Mutating a minibinder against a YfiR family protein

The target is a YfiR family protein from a Candidatus Competibacteraceae bacterium.

Target sequence: MVVLRRWRRFSRQVWMRVLAIGLQLLALSGMAQEYGEYEVKAAYLYNFARFAKWPTSVFAEDSSLLVLCIVGKNPFGDALDALAGKAVDTHAIRIQHMTGLPGVAALRGCHLLFISRSEQGRLPQLLATLEGLPVLSVSDIDSFAQVGGMIGLVERDRRIHFDINLAVVQRSGIRLSSQLLKLARVFDE

Starting binder sequence: QEEEAEKAARDFLFFVLKLAQKVIERAEEKGGGEEAKEEAAIAIRQLLEMLRFYLELEEEEQQ

In silico complex, binder last:
């Protein structure tokens, strides 16, 4: 039995197989924004979870969980269920659904919070409660980053992009990788 | 350490592949019209671009 050298060969083989699979998928299907929108947004949430750094005090010493909370109607359907238990950095992802207007104690239990469009009417209260908390807020509510959210998912030219409010992020004590910031439109309010 | 990073990358790869499969399945359930096909291709391309970003950045951070 041949045991392959792992690190560089594995990365290239994974890359080549992903590209080949991607080309086959594109050839078989060239399809709709509404059907892919929240899959793309789910993949963004995974990337944000990997390339954000929280203050070390937010992780319990006996817990390696990264808690991804969703408040409001779940627009992802079962796309986020596939994340539960998956590894990100040194943590395992846990999905937590919330309804109503959660208080500070409930929000402090989250590392990443997705705020659904259903919460647009409560957004000012949610953002006020989140101010200064080390909770990475993400939403596709219009102008989310501009009104005091951290990461706003926006559609431009039929693609999903993201905006970052760097001042809000900095006040929370969260750090984002410079490579992630380079991909964003950055607001500094 | 290195084994944890490989596990995380593998987990993300399978997650992205599952998402791409869901995009295709939904487009087929809705009749697979020309506009639906075009938008799914855009979504799948974005999923693959994000996978590439993840794998490249993960590799860079381990060096």
């Amino acid at each position: 039995m041949v045991v392959l050298r792992r690190w560089r060969r594995f990365s290239r083989q994974v890359w080549m197989r992903v590209l080949a699979i991607g080309l086959q998928l594109l050839a078989l299907s060239g399809m709709a924004q509404e059907y892919g929108e929240y899959e793309v947004k789910a993949a963004y949430l995974y990337n944000f979870a990997r390339f954000a750094k929280w203050p070390t005090s937010v992780f319990a010493e006996d817990s390696s969980l990264l808690v991804l909370c969703i408040v409001g109607k779940n627009p992802f359907g079962d796309a986020l269920d596939a994340l539960a238990g998956k590894a990100v950095d040194t943590h395992a992802i846990r999905i937590q659904h919330m309804t109503g207007l959660p208080g500070v104690a409930a929000l402090r239990g989250c590392h990443l919070l997705f705020i659904s469009r259903s919460e647009q009417g409560r957004l000012p209260q949610l953002l006020a409660t989140l101010e200064g908390l080390p909770v990475l807020s993400v939403s596709d509510i219009d102008s989310f980053a501009q009104v005091g959210g951290m990461i706003g998912l926006v559609e431009r030219d039929r693609r999903i992009h993201f905006d970052i409010n760097l001042a809000v992020v900095q006040r929370s004590g969260i750090r984002l990788s410079s490579q992630l910031l380079k991909l964003a439109r950055v607001f500094d309010e | 350490q290195e084994e944890e990073a490989e596990k995380a990358a593998r987990d993300f790869l399978f997650f992205v592949l599952k998402l791409a499969q869901k995009v295709i399945e939904r487009a087929e359930e809705k009749g697979g019209g020309e506009e639906a096909k075009e938008e799914a291709a855009i979504a799948i391309r974005q999923l693959l671009e994000m996978l590439r970003f993840y794998l490249e950045l993960e590799e860079e951070e381990q060096q």

All structures here are models, and the effects on binding are estimated from them without any experimental test.

The first variant carries Met50→Ile in the binder's second helix. I'd call it a predicted winner over the starting design. Methionine lies against the target's Val40, Ala43 and Tyr44. Isoleucine gives up Val40, keeps Ala43 and Tyr44, and the position gains a backbone hydrogen bond to the target's Asn47. A shorter, less flexible hydrophobic side chain may let the helix settle more snugly here. This variant becomes the current lead.

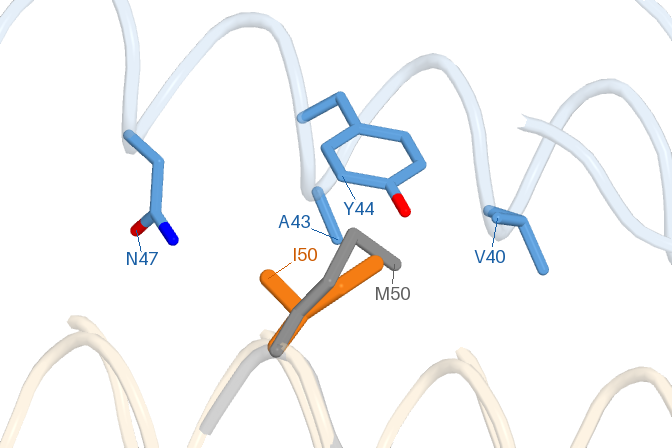
Met50→Ile beside the target's Val40, Ala43, Tyr44 and Asn47, with the old side chain gray, the new one orange and target residues blue. Here and below, any dashes link polar atoms that lie close in one sampled model; the discussion ignores those that don't recur across predictions.

The Lys37→Gln variant, also mutated in the second helix, is predicted to keep about the same affinity as the current lead. Lysine touches the target's Gly30 and Met31, while glutamine finds no lasting partner and the binder shifts position. Those contacts appear dispensable, and the lead stays as it is.

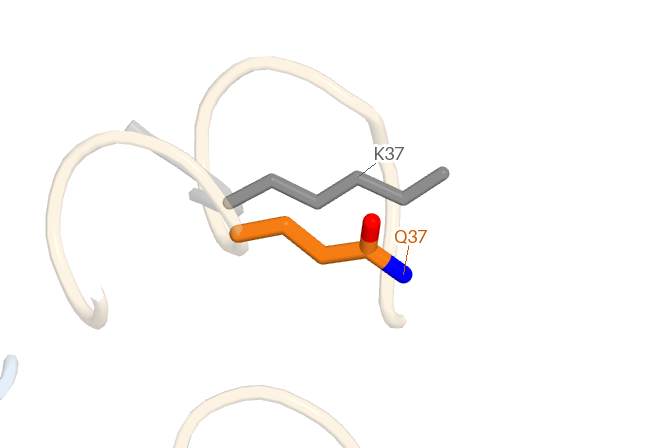
Lys37→Gln, with the old binder overlaid on the new pose and no target residue near enough to draw.

Next come Glu4→Lys and Arg26→Asp in the first helix, with Glu49→Trp in the second. Their effect on binding: a probable large impairment. Position 4 only grazes the target in either form. Arg26 rests on the target's Tyr35 and forms a salt bridge with its Glu39, whereas aspartate puts a negative charge beside that same glutamate. Trp49 trades a salt bridge with the target's Arg159 for contact with its Leu183. Lost charge pairing is a plausible cause, though the blame cannot be divided among the mutations. None is kept.

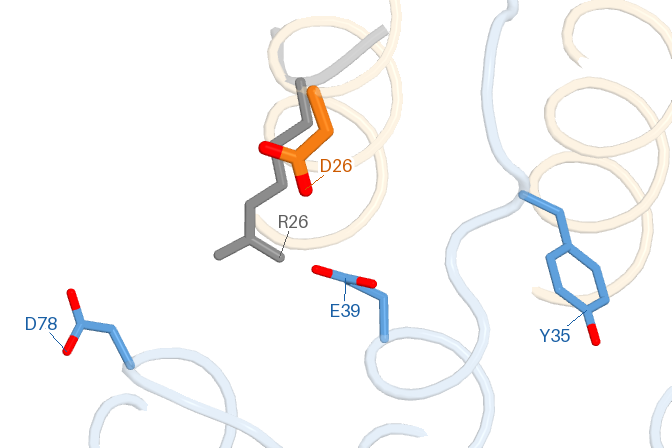
Arg26→Asp with the target's Tyr35, Glu39 and Asp78.

Where Ile50→Trp is made, the binder's predicted affinity falls steeply. The large indole ring still touches the target's Tyr44 and Asn47 and reaches its Phe162 and Leu183, but the Ala43 contact and the backbone hydrogen bond are gone. Farther off, the binder's Arg26 and Lys30 both leave the target's Tyr35. Taken with the methionine result, this suggests that the site suits a compact side chain and that extra bulk disturbs the rest of the interface. Isoleucine stays.

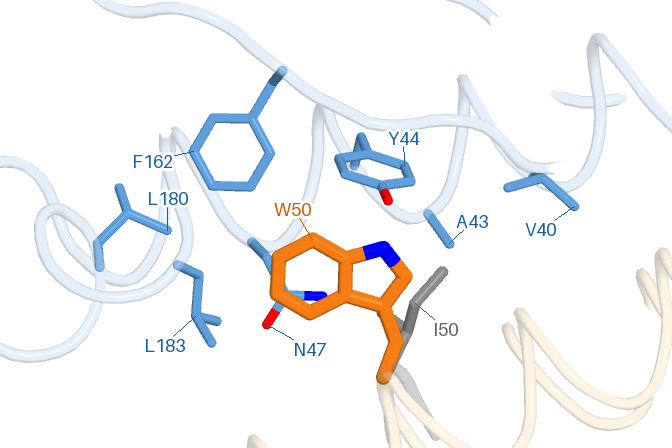
Ile50→Trp among the target's Val40, Ala43, Tyr44, Asn47, Phe162, Leu180 and Leu183.

The next variant combines Ala8→Glu in the first helix with Lys37→Gln and Ala43→Tyr in the second. Computationally, it binds favorably compared with the current lead. Ala8 touches the target's Ala87 and makes a backbone hydrogen bond to its Tyr46. Glutamate instead lies along Ala87 and Val88 and hydrogen bonds to the backbone of Asp89 and Thr90, a natural role for a carboxylate beside a loop.

At binder position 43, alanine meets only the target's Gly36, while tyrosine covers Tyr35, Gly36, Glu37 and Val40. Gln37 again has no lasting contact, and the pose shifts. Since Lys37→Gln alone was neutral, positions 8 and 43 are the likelier sources of the gain, but this variant cannot separate them. All three mutations pass into the new lead.

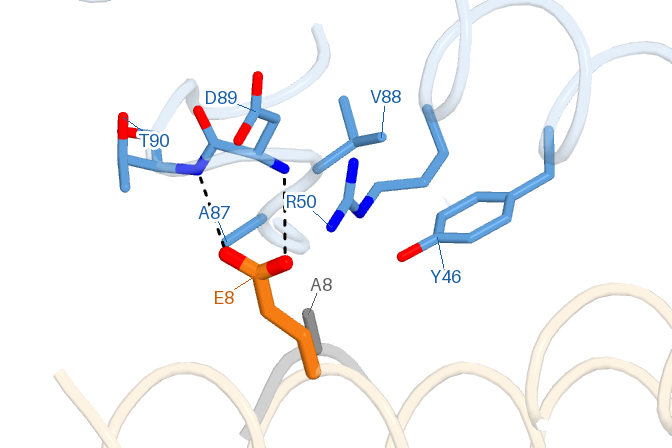
Ala8→Glu with the target's Tyr46, Arg50, Ala87, Val88, Asp89 and Thr90.

Tyr54→Phe removes a hydroxyl from the second helix. I'd call it a loser for predicted binding. Tyrosine sits against the target's Tyr46, Arg50 and Phe51. Phenylalanine keeps Phe51 but otherwise moves to Tyr44, Asn47, Leu180 and Leu183. The binder shifts too, bringing its Glu8 near the like-charged target Asp89. Without a polar tip, the ring may be drawn toward a more hydrophobic spot at the expense of the overall fit. The lead keeps tyrosine.

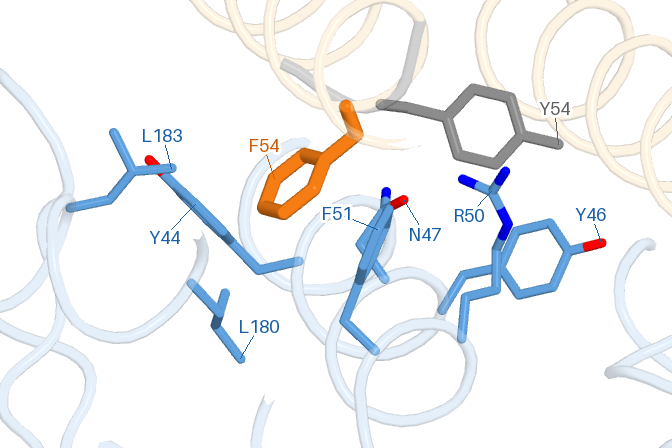
Tyr54→Phe with the target's Tyr44, Tyr46, Asn47, Arg50, Phe51, Leu180 and Leu183.

The Lys22→Arg variant, mutated in the first helix, gains affinity in the model. Lysine touches the target's Glu39 and Ala79 but forms a salt bridge only with its Asp78. With some adjustment of the pose, arginine keeps those contacts and pairs with both Glu39 and Asp78. Its broad guanidinium group can donate hydrogen bonds in several directions, which probably suits a position between acidic side chains. Arg22 joins the current lead.

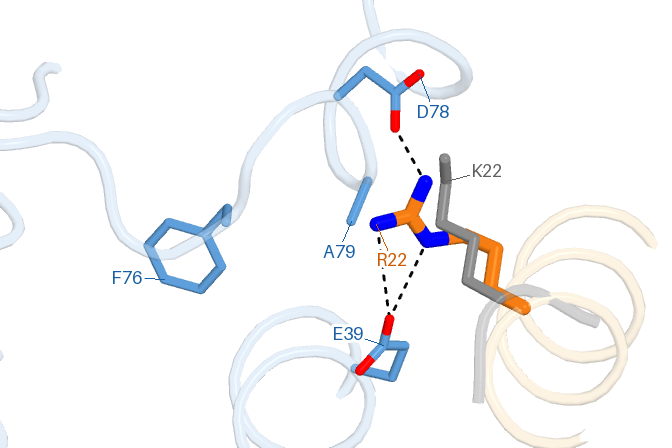
Lys22→Arg with the target's Glu39, Phe76, Asp78 and Ala79.

Tyr54→Thr is tried next, and the verdict is a probable large loss of binding. Threonine hydrogen bonds to the target's Asn47 and still touches its Phe51, but no longer contacts its Tyr46 or Arg50. As the pose shifts, the binder's Ile50 loses its backbone hydrogen bond and its Phe53 leaves the target's Phe51. A small polar side chain apparently cannot replace the surface of the ring, even with a new hydrogen bond. The mutation is dropped.

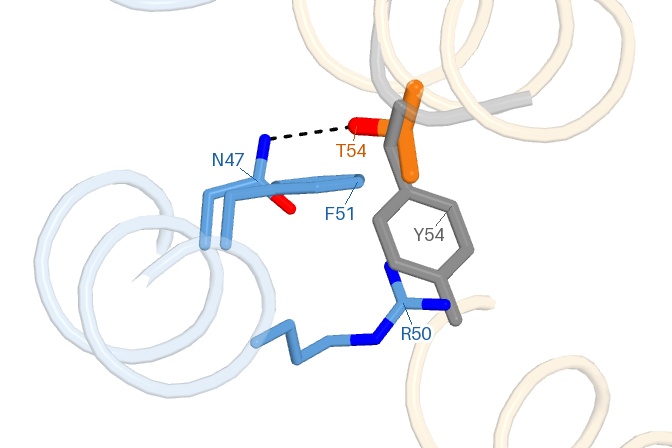
Tyr54→Thr with the target's Asn47, Arg50 and Phe51, the old binder overlaid on the new pose.

With Phe14→Asp in the first helix, predicted affinity slips. Neither residue holds a steady contact with the target, and the binder's Asp11 even gains a salt bridge with the target's Lys86, so the contacts do not explain the loss. Aspartate is a poor helix former and might unsettle the binder itself, but that is conjecture. Phe14 remains.

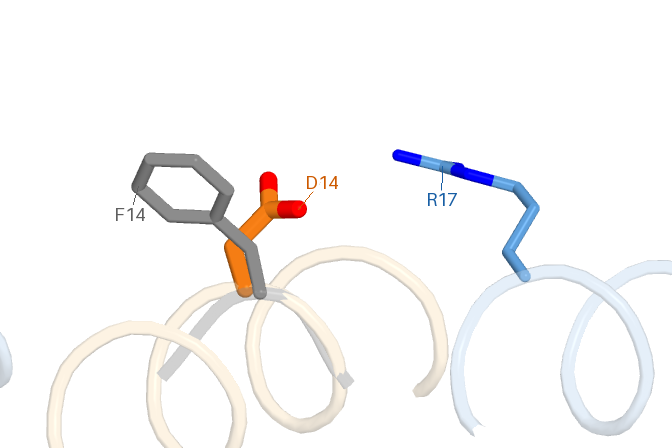
Phe14→Asp with the target's Arg17, the old binder overlaid on the new pose.

Glu59→Arg reverses a charge near the end of the second helix. Computationally, this variant binds comparably to the current lead. Neither side chain engages the target, which probably explains why the sign of the charge matters so little. The lead is unchanged.

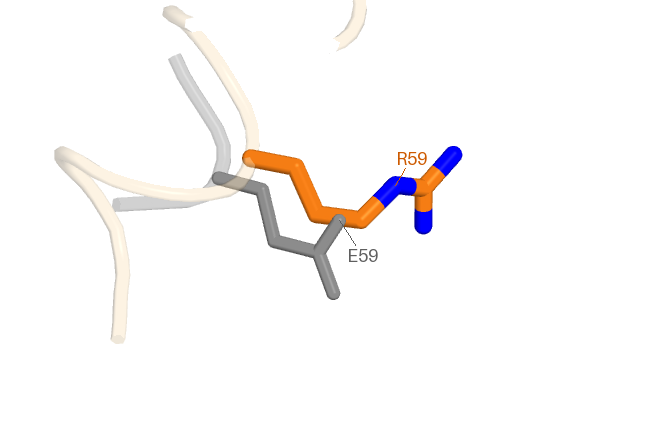
Glu59→Arg, with no target residue close enough to show.

Gly33→Thr alters the loop between the binder's helices. I'd call it neutral for predicted binding. The position has no regular target contact before or after, and a new contact between the binder's Asp11 and the target's Lys86 brings no evident benefit. The loop seems to tolerate a side chain here, but the lead keeps glycine.

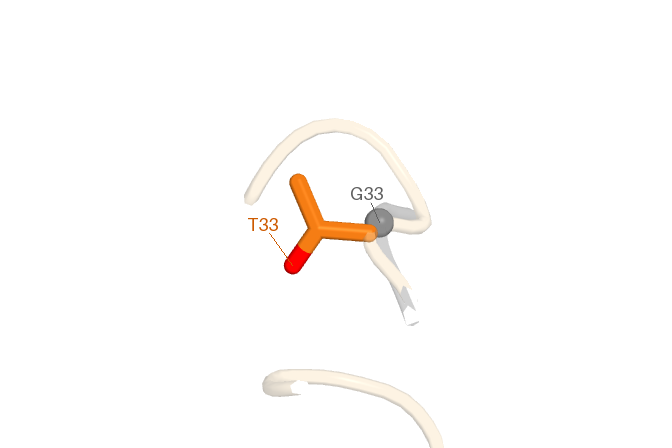
Gly33→Thr, with the old binder overlaid on the new pose and no target residue within drawing range.

Tyr54→Phe is now made in the lead that carries Arg22. This variant is predicted to lose a great deal of affinity. The ring again leaves the target's Tyr46 and Arg50 for its Tyr44, Asn47, Leu180 and Leu183. In the shifted pose, the binder's Glu8 and Ile50 lose their hydrogen bonds to the target's Thr90 and Asn47, respectively. The same rearrangement in both backgrounds strengthens the inference that the hydroxyl helps keep the ring in place. Tyrosine is retained.

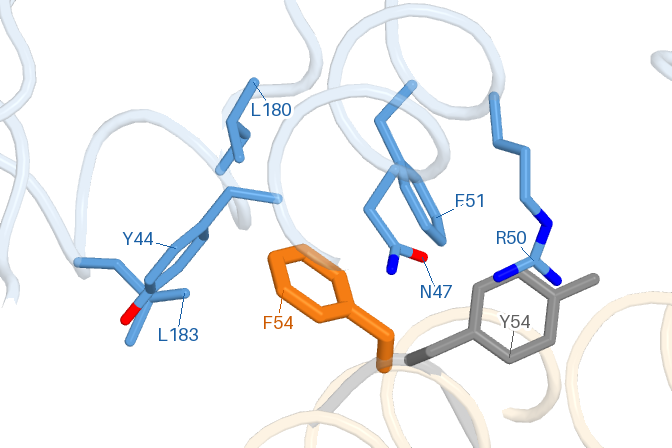
Tyr54→Phe with the target's Tyr44, Asn47, Arg50, Phe51, Leu180 and Leu183, the old binder overlaid on the new pose.

Tyr54→His puts a smaller, polar ring at the same position. The result for binding: probable impairment. Histidine preserves the contacts with the target's Tyr46, Arg50 and Phe51 and adds a hydrogen bond to its Asn47. Even so, the binder's Ile50 loses its backbone hydrogen bond and its Phe53 comes off the target's Phe51. Phenylalanine, threonine and histidine all fall short, which suggests that this site needs both the reach of tyrosine and its polar end. The lead stays the same.

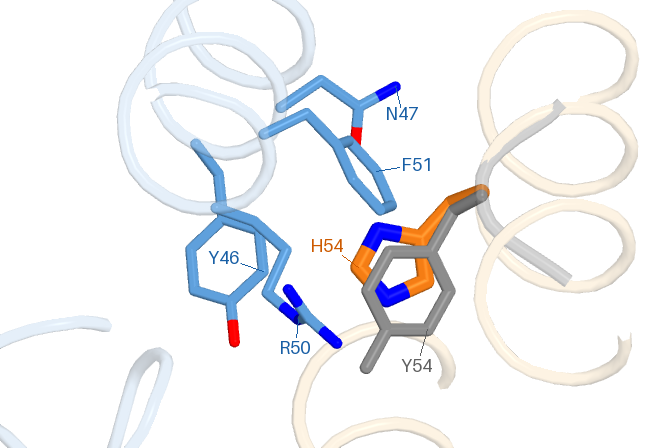
Tyr54→His with the target's Tyr46, Asn47, Arg50 and Phe51.

Where Val23→Ala, Tyr43→Arg and Tyr54→Phe are made together, expected affinity drops sharply. In the first helix, Val23 rests on the target's Gly36 and Glu39, while alanine only brushes Glu39. Arg43 loses the target's Tyr35 but gains a salt bridge with its Glu155 and a hydrogen bond to the backbone of its Arg158. Phe54 relocates as before. Because Tyr54→Phe alone is predicted to cost this lead heavily, the variant says little about the other two mutations. All are discarded.

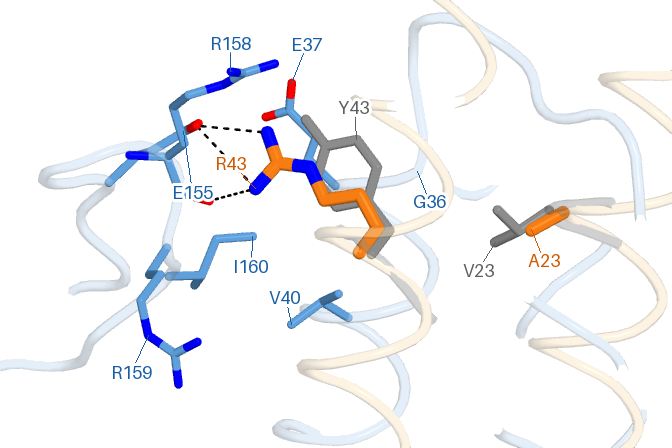
Tyr43→Arg and Val23→Ala with the target's Gly36, Glu37, Val40, Glu155, Arg158, Arg159 and Ile160, the old binder overlaid on the new pose.

Another variant brings together Arg22→Tyr, Lys30→Gln and Ile42→Val. Computationally, it binds very unfavorably compared with the current lead. Tyr22 still lies against the target's Glu39, Asp78 and Ala79, but a neutral ring cannot form arginine's salt bridges. Gln30, in the first helix, keeps lysine's contact with the target's Tyr35. Position 42, in the second, only skims the target's Arg158 either way. The lost charge is the likeliest cause, although it is not tested alone. The lead is kept.

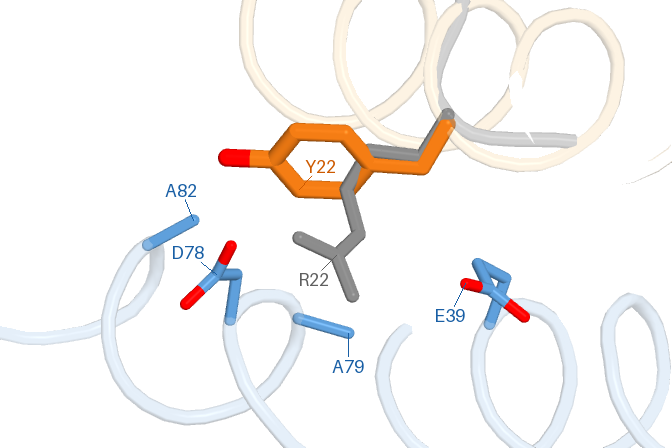
Arg22→Tyr with the target's Glu39, Asp78, Ala79 and Ala82, the old binder overlaid on the new pose.

Asp11→Trp and Leu19→Lys in the first helix come with Glu60→Asp in the second. I'd call the set a heavy loser for predicted binding. Asp11 hardly meets the target's Lys86, while tryptophan spreads over its Tyr46, Leu83 and Lys86. Lys19 gives up leucine's packing against the target's Ala42 and Ala43 for a salt bridge with Glu39 and a hydrogen bond to the backbone of Ala79. Asp60 turns a glancing contact with the target's Gln179 into a hydrogen bond.

Each new residue thus gains something locally, but the pose shifts and the binder's Glu8 leaves the target's Ala87, Val88 and Asp89. Lost hydrophobic packing at position 19 or added bulk at position 11 could be responsible. None of these mutations is carried forward.

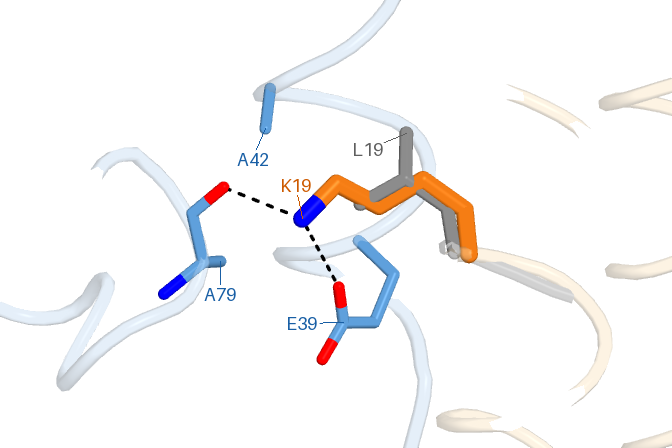
Leu19→Lys with the target's Glu39, Ala42 and Ala79, the old binder overlaid on the new pose.

The variant with Arg22→Ile, Lys30→Val and Glu49→Leu loses much of its modeled affinity. Ile22 touches the target's Glu39 and Asp78 without pairing with their charges. Val30 stays on the target's Tyr35, and Leu49 only grazes its Arg159, where glutamate forms a salt bridge. The pose also moves. No single mutation can be blamed, but hydrophobic side chains appear to be poor substitutes opposite these charged target residues. The lead is unchanged.

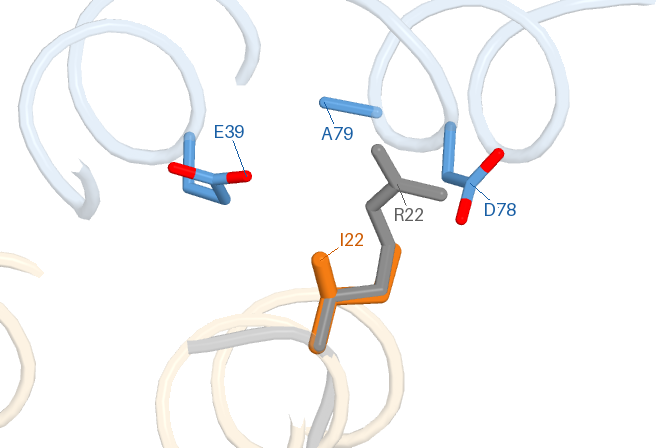
Arg22→Ile with the target's Glu39, Asp78 and Ala79, the old binder overlaid on the new pose.

Glu8→Ala restores the starting residue at this position. Its effect on the target interaction: probable impairment. Alanine makes only marginal contact with the target's Tyr46 and Ala87 and cannot supply glutamate's hydrogen bonds to the backbone of Asp89 and Thr90. This reversion isolates a mutation from the earlier triple and indicates that Glu8 contributes in its own right, while the share of Tyr43 remains unknown. Glutamate stays.

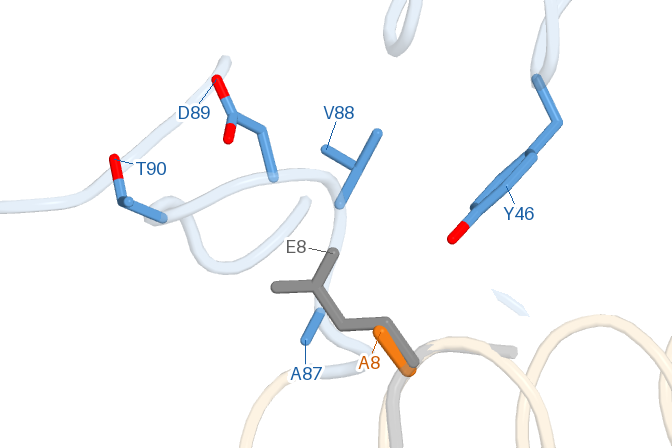
Glu8→Ala with the target's Tyr46, Ala87, Val88, Asp89 and Thr90.

The best design overall carries Ala8→Glu, Lys22→Arg, Lys37→Gln, Ala43→Tyr and Met50→Ile. It is predicted to bind far better than the starting design, and its interface is modeled with confidence.

Final binder sequence: QEEEAEKEARDFLFFVLKLAQRVIERAEEKGGGEEAQEEAAIYIRQLLEILRFYLELEEEEQQ

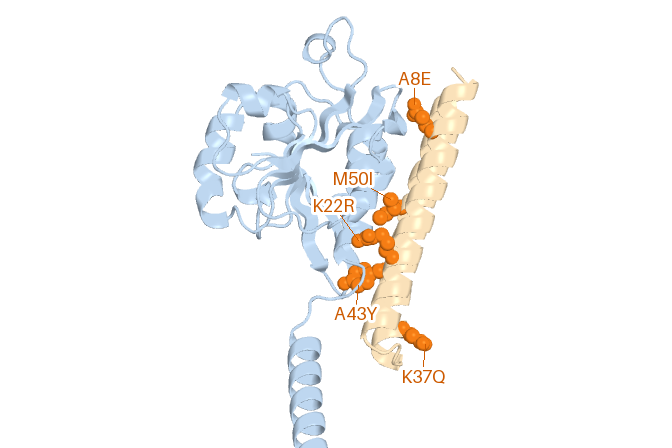
The whole final complex, with the target pale blue, the binder pale orange and the side chains that differ from the start as orange spheres.

Against this target, the predictions favor a hydrophobic center with well-matched charges around it. The clearest preferences in the binder are a compact isoleucine at 50 against the target's Ala43 and Tyr44, and a tyrosine at 54 against its Tyr46, Arg50 and Phe51. They also favor arginine at 22, between the target's Glu39 and Asp78, and glutamate at 8, reaching the backbone of its Asp89 and Thr90.

Other positions carry the modeled interface but are not tested singly. The binder's Phe12, Phe15, Leu19, Val23, Tyr43, Leu47, Phe53 and Leu57 provide packing, and its Gln46 hydrogen bonds to the backbone of the target's Ile160. A positive side chain at 26 pairs with the target's Glu39, while acidic ones at 39, 49, 58 and 61 meet its Arg158, Arg159 and Arg50. Binder positions 33, 37 and 59 tolerate the substitutions tried.

The predictions argue against tryptophan at 50, phenylalanine, threonine or histidine at 54, alanine at 8 and aspartate at 14. On the weaker evidence of combined mutations, they also argue against removing the charges at 22, 26 and 49 or adding one at 19. New contacts appear to help only when the rest of the interface stays well seated.